Stepwise changes to a nanobody designed against holo-[acyl-carrier-protein] synthase

The target was holo-[acyl-carrier-protein] synthase from Ignavibacteriota.

Target sequence: MVEGVGIDIIEVSRIQKSIEDYGELFKDKVFTREEKAYCSEKPFPYQHYAARFAAKEAFSKATGTGWNDTFSWQEVEVINEASGKPYLRLRGLALKNVGRKRVFLSLSHSGDYVAAVVVIEG

Starting nanobody, numbered sequentially: DVQLVESGGGSVQAGGSLRLSCAASGKLSSRYVMGWFRQAPGKEREGVAAGNRATGETYYADSVKGRFTVSLDNAENTVYLQMNSLKPEDTALYYCAADSSGIFSLFAYGDADYWGQGTQVTVSS

The two are predicted to dock like this:
């Protein structure tokens, strides 16, 4: 049964501005080393950064907890399969929060916008 | 029903200091973050500094790091912004914000659950 749904939409330009205005500390706190490596190799890296931000936000909303002292941004990582299909790799308290439930991720973009949907199914 | 009330704005010479405060009237959950945005004439509103009430973490825009300090008084539902070594480019209308989604979400969306009316800071050269 579905136990949680989260959606997020954000402008790529807002993520670009956040990275530029709040420096490497923003990037280092929100994105993992592997996510930064993946995104920075792309011709349009900010679209991929925005997709990851939106995915993590959608996950946080699906759990119902928000970003507080329960788990961190670094514990929720977006990984692309060889096919290009994205999924969430969870660690630490984020993983414990989910337990044995299944987590699904879908990403889409149009123009300056990126959307992410996360479904948690028990 | 939450209202944010800023105070402490004013005029100061370059190199001077000001301390802004923002008190929330009403009940704010401990999961709310509080922070400061500013808008100079002809520019978009930008994030300045924020603090997470639950963890105590603070974050700053690169343009103010080392000069501004945000602090929180959770018992009084109040956030402060100590502004030192002020420059003319710091001249702006400063807004207090409170949001339930966390600091990075607040900065990224540039929108919050609650906004103050703003307090003017003017730095003369």
């Amino acid at each position: 049964m579905v136990e949680g749904v989260g959606i997020d939409i954000i402008e790529v330009s807002r993520i670009q501005k956040s990275i530029e205005d709040y420096g490497e500390l923003f990037k280092d706190k929100v994105f993992t080393r592997e996510e930064k490596a993946y995104c920075s190799e792309k011709p349009f890296p900010y679209q991929h950064y925005a997709a990851r931000f939106a995915a993590k936000e959608a996950f946080s909303k699906a759990t119902g907890t928000g970003w507080n002292d329960t788990f961190s941004w670094q514990e929720v990582e977006v990984i692309n399969e060889a096919s290009g299909k994205p999924y969430l790799r969870l660690r630490g308290l984020a993983l414990k929060n989910v337990g044995r439930k299944r987590v699904f991720l879908s990403l889409s973009h149009s123009g300056d916008y990126v959307a992410a949907v996360v479904v948690i199914e028990g | 029903d939450v209202q944010l009330v800023e105070s402490g704005g004013g005029s100061v010479q370059a190199g001077g200091s000001l301390r802004l405060s923002c008190a929330a009237s009403g009940k704010l959950s401990s999961r709310y973050v509080m922070g400061w945005f500013r808008q100079a004439p002809g520019k978009e509103r930008e994030g300045v500094a924020a603090g997470n009430r639950a963890t105590g973490e603070t974050y700053y825009a690169d343009s103010v790091k080392g000069r501004f300090t945000v602090s929180l008084d959770n018992a009084e539902n109040t956030v402060y912004l100590q502004m030192n070594s002020l420059k003319p480019e710091d001249t702006a209308l400063y807004y207090c914000a409170a949001d339930s989604s966390g600091i990075f979400s607040l900065f990224a969306y540039g929108d919050a659950d609650y906004w103050g009316q703003g307090t003017q800071v003017t730095v003369s050269s």

All structures and binding outcomes described here were predicted by computation, and none was measured.

The first step was F104N+Y109R, in the binder's CDR3. F104 had rested against target F26, K29, V30 and W73, while Y109 had contacted target I10 and F53 and hydrogen-bonded to D8 and, through backbone, R14. The pair was predicted to be deleterious and was dropped. The complex could not be modelled reliably, so no new contacts could be assigned, although losing two aromatic rings plausibly removed important packing.

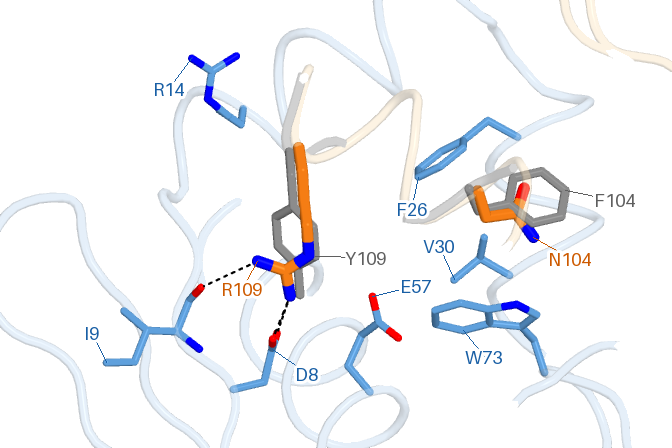
F104N+Y109R, with old side chains in gray, new ones in orange and target residues, including D8, R14, F26 and W73, in blue. These views use one predicted model apiece and draw its polar contacts as dashes; the text goes by what most predictions agree on, which may be fewer bonds.

G102S changed a residue of the starting design that had no consistent contact with the target. The variant was expected to be a stronger binder and became the running best. S102 lay against target W67 and W73, suggesting that a small side chain could use a surface that glycine left uncovered.

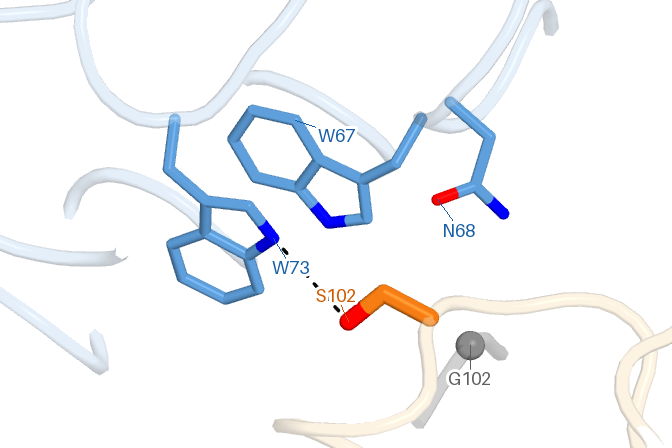
G102S beside target W67, N68 and W73.

In F107L+A108V, the old phenylalanine had touched target Y22 and the alanine target F53. The combination was predicted to be beneficial and was carried forward. L107 kept the Y22 contact, while V108 reached target R14, F26 and F53 and made a backbone hydrogen bond to R14. Fuller packing by valine was a plausible explanation, but the two changes were not tested separately.

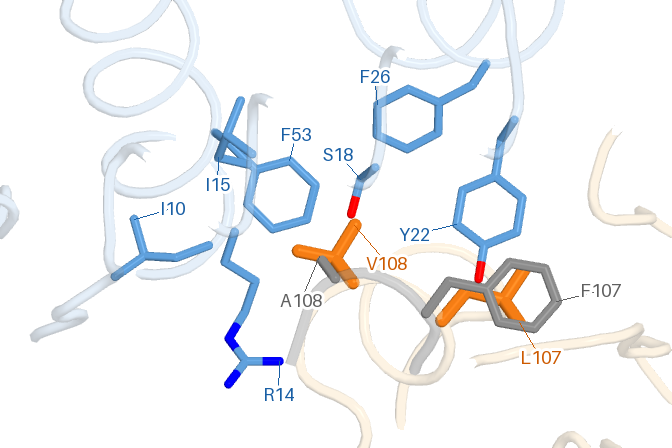
F107L+A108V among target residues including R14, Y22, F26 and F53.

Y109N removed a tyrosine that, in the running best, lay against target I10, F53 and E57 and hydrogen-bonded to D8 and R14. A weaker binder was expected, and tyrosine stayed. N109 made only a hydrogen bond to target E57, and binder V108 lost its packing against R14. Asparagine was probably too short and polar to span this site.

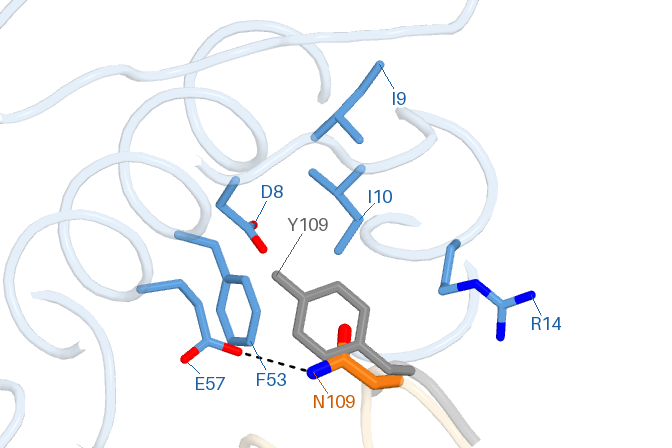
Y109N with target D8, I10, R14, F53 and E57.

F104M+S105Y replaced the ring contacting target F26, K29, V30 and W73, together with a serine hydrogen-bonded to target E57. This step was predicted to be deleterious and was not kept. M104 traded the K29 contact for one with target F53, and Y105 touched E57 without bonding to it. Either the missing ring at 104 or the lost hydrogen bond could have been responsible.

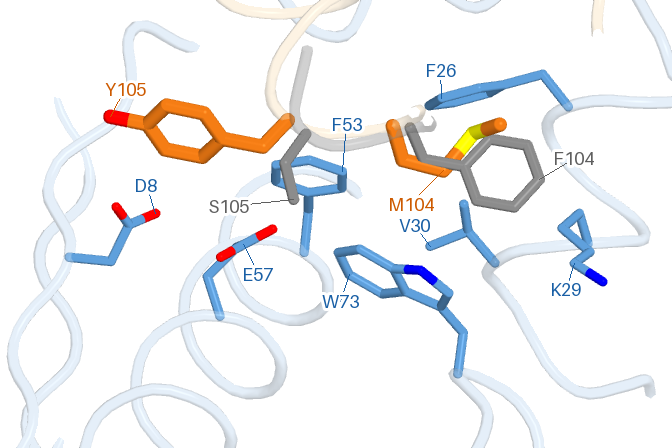
F104M+S105Y with target F26, K29, V30, F53, E57 and W73.

Y109M again replaced the tyrosine that engaged target D8, I10, R14, F53 and E57. The variant was expected to be a much weaker binder than the running best and was discarded. Methionine preserved the I10 contact and the backbone bond to R14 but lost the rest. Together with Y109N, this suggested that neither a polar nor a hydrophobic side chain sufficed where tyrosine offered both a ring and a hydroxyl.

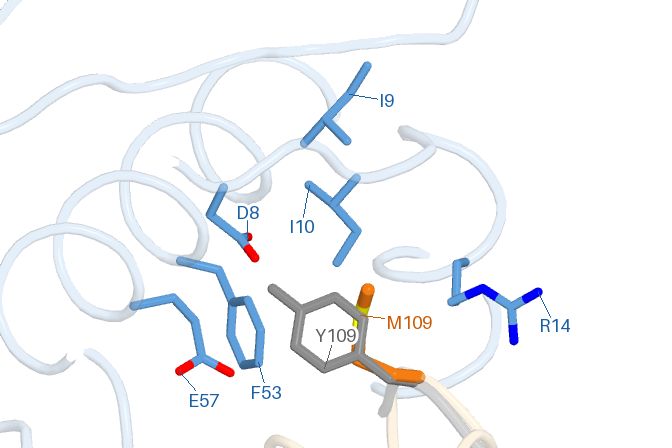
Y109M near target D8, I10, R14, F53 and E57.

V108S altered the valine that sat against target R14, F26 and F53 and made a backbone bond to R14. It was predicted to be strongly deleterious, so valine was retained. Serine found a hydrogen bond to target S18 but kept only F53 of the earlier partners. The new polar contact apparently could not make up for the lost packing and backbone bond.

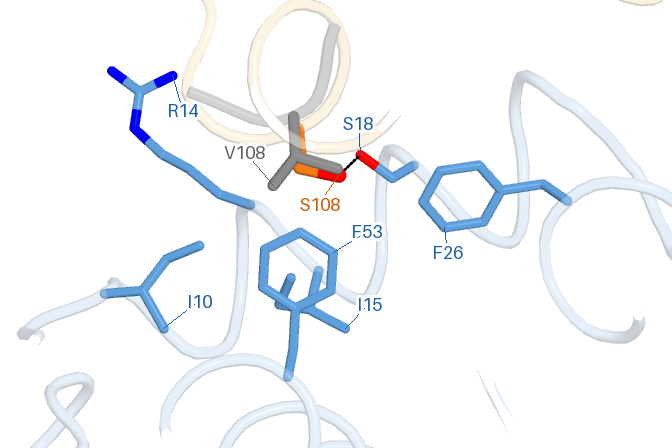
V108S with target R14, S18, F26 and F53.

S100R changed a CDR3 serine that only grazed target N68. The result was expected to be a stronger binder and became the running best. R100 had no persistent target contact, although binder Y59, in CDR2, gained packing against target Y22 and a hydrogen bond to its backbone. Any effect may have been indirect, since the contacts at position 100 did not explain it.

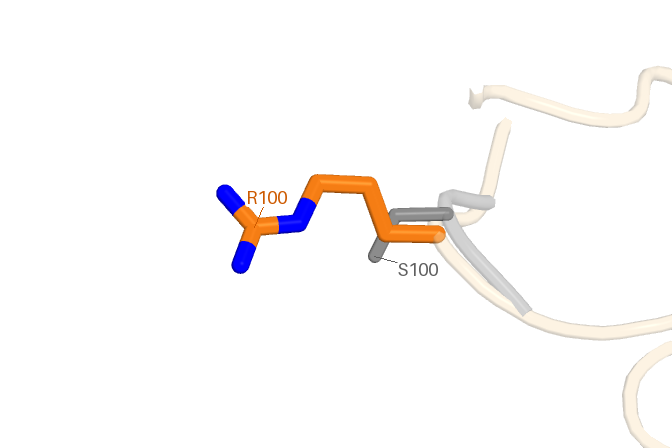
S100R, with no target residue near enough to be drawn.

T55S+F104Y combined a change in CDR2, where threonine had brushed target D69, with one at the ring facing target F26, K29, V30 and W73. The pair was predicted to be beneficial, and both changes were adopted. S55 made no stable contact, Y104 kept all of phenylalanine's partners, and a salt bridge from binder E57 to target K29 disappeared. Keeping a ring at 104 seemed compatible with this largely hydrophobic patch, but the contacts did not reveal the source of the gain.

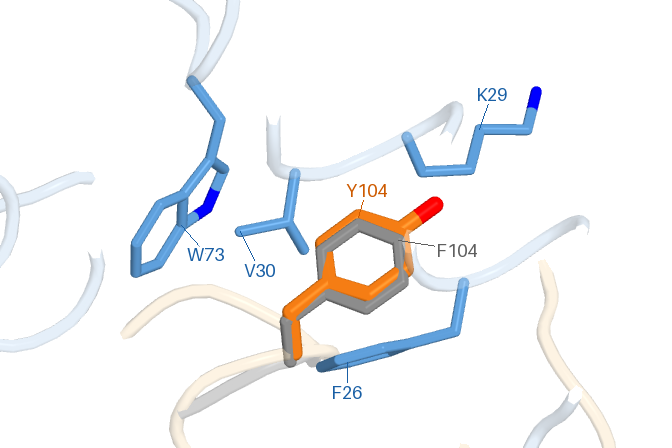
F104Y against target F26, K29, V30 and W73.

S55A removed the hydroxyl from the new serine, which had no regular partner on the target. A much weaker binder was predicted, and S55 remained. Alanine made only a marginal contact with target D69, which did not account for so large an effect. The hydroxyl might have helped maintain the shape of CDR2.

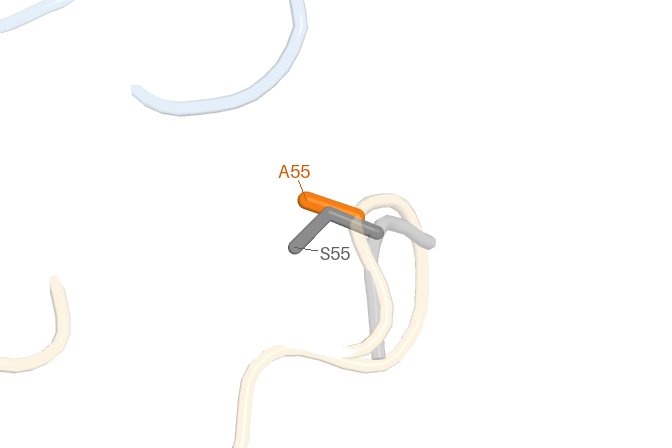
S55A, with no target residue close enough to show.

Before Y59F+L107I, Y59 had contacted target Y22, L25 and F26 and hydrogen-bonded to the backbones of Y22 and F26. L107 had touched Y22 and made a backbone bond to it. The step was predicted to be deleterious and was set aside. Both new residues kept the packing but lost those bonds. Elsewhere, binder R31 bonded to the backbone of target T65, binder G47 bonded to Y22, and binder E57 regained its salt bridge with K29. The lost bonds may have outweighed these gains, though neither change could be singled out.

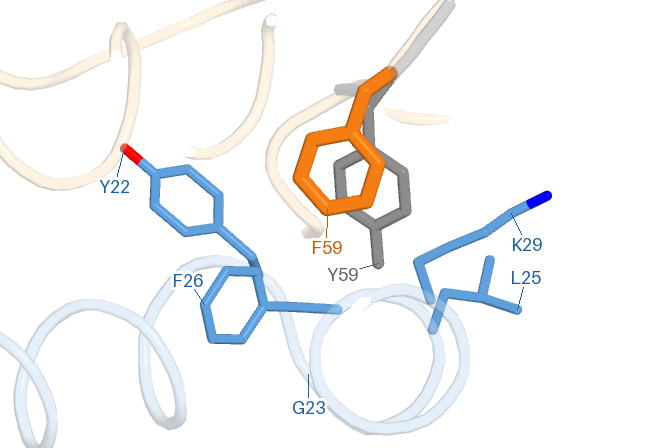
Y59F with target Y22, L25, F26 and K29.

S102T+Y104E altered a serine that by now both touched target W67 and W73 and hydrogen-bonded to W73, and the tyrosine lying on target F26, K29, V30 and W73. The variant was expected to be a far weaker binder, leaving the running best unchanged. T102 kept the packing without the bond, while E104 kept its neighbors and added a salt bridge to K29 and a hydrogen bond to W73. Binder R31, G47 and E57 gained polar contacts, but Y59 lost its hydrogen bonds and its packing on target Y22. Placing a charge in a hydrophobic patch may have cost more than the new bonds returned, although threonine could also have contributed.

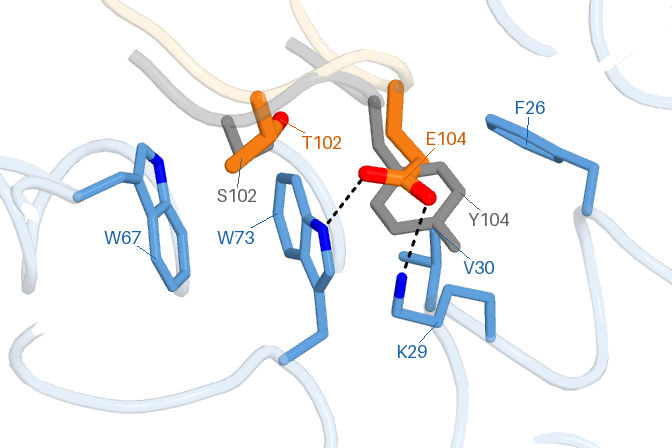
S102T+Y104E with target F26, K29, V30, W67 and W73.

Y59F+V108Y changed the tyrosine engaging target Y22, L25 and F26 and the valine set against target R14, F26 and F53. It was predicted to be strongly deleterious and was rejected. No dependable binding arrangement emerged. Tyrosine may have been too large for the space valine occupied, but its effect was not isolated.

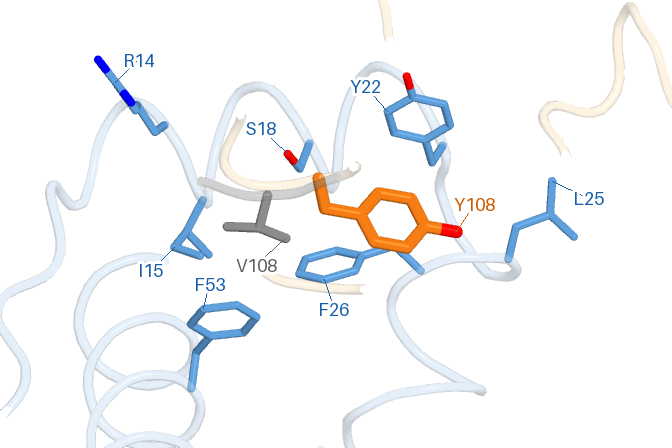
V108Y among target residues including R14, S18, Y22, F26 and F53.

Y59F+S105T removed the hydroxyl that bonded to the backbones of target Y22 and F26 and added a methyl group to the serine bonded to target E57. This variant was expected to be a stronger binder and replaced the running best. F59 still lay against target Y22, L25 and F26, while T105 kept the E57 hydrogen bond and also packed against that residue. The extra packing may have helped, and the hydroxyl at 59 appeared dispensable in this combination.

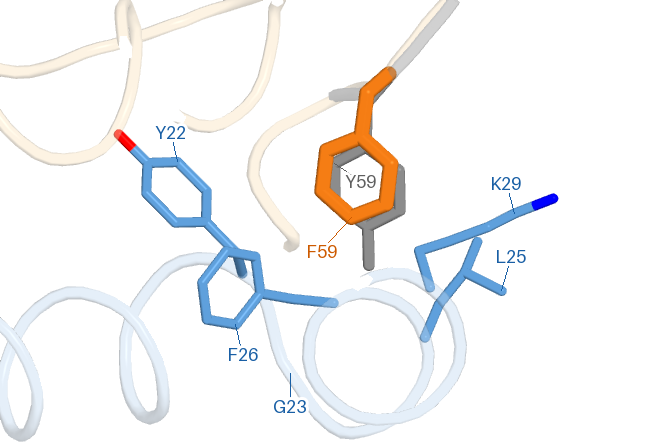
Y59F beside target Y22, G23, L25, F26 and K29.

S102F replaced the serine nestled against target W67 and W73 and hydrogen-bonded to the latter. The change was predicted to be highly deleterious and was not retained. F102 touched target N68 and W73 but lost both the W67 contact and the bond, suggesting that the ring could not fit where serine had.

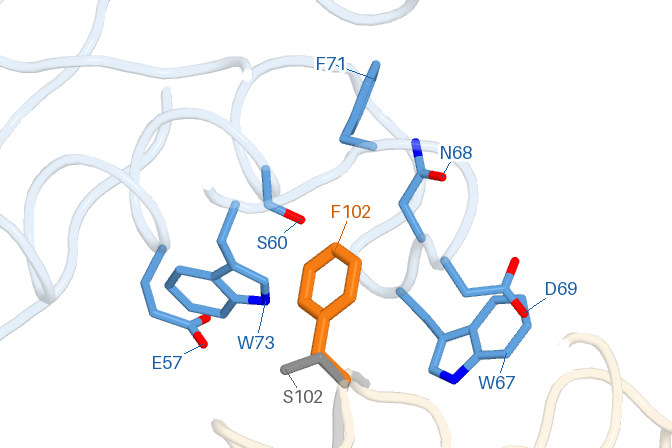
S102F with target residues including W67, N68, F71 and W73.

The overall best design carried T55S+Y59F+S100R+G102S+F104Y+S105T+F107L+A108V. Its interface was modelled with confidence, and it was expected to be a much stronger binder than the starting nanobody.

Final sequence: DVQLVESGGGSVQAGGSLRLSCAASGKLSSRYVMGWFRQAPGKEREGVAAGNRASGETFYADSVKGRFTVSLDNAENTVYLQMNSLKPEDTALYYCAADRSSIYTLLVYGDADYWGQGTQVTVSS

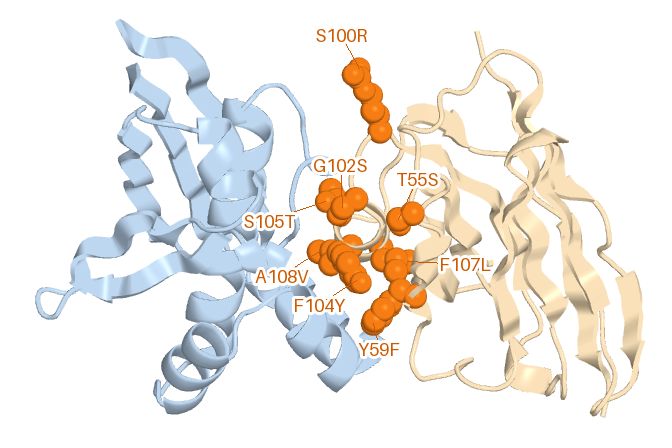
The final complex, with the target in pale blue, the binder in pale orange and side chains that differ from the start as orange spheres.

Overall, the predictions favored a CDR3 that covered the target's aromatic surface with closely fitting, uncharged side chains. They favored an aromatic ring at binder position 104, against target F26, K29, V30 and W73, and tyrosine at 109, reaching target I10, F53 and D8. Smaller residues suited the neighboring sites: serine at 102 beside target W67 and W73, a small hydroxyl-bearing residue at 105 for target E57, and valine at 108 against target R14, F26 and F53. An aromatic residue at 59 and leucine at 107 covered target Y22, although both were only changed in pairs. Serine was preferred to alanine at 55, and arginine to serine at 100, for reasons the contacts left unclear. The predictions disfavored replacing Y109, putting serine at 108 or adding a bulky ring at 102. On the less direct evidence of paired changes, they also disfavored large rings at 105 and 108 and nonaromatic residues at 104, even one that gained a salt bridge.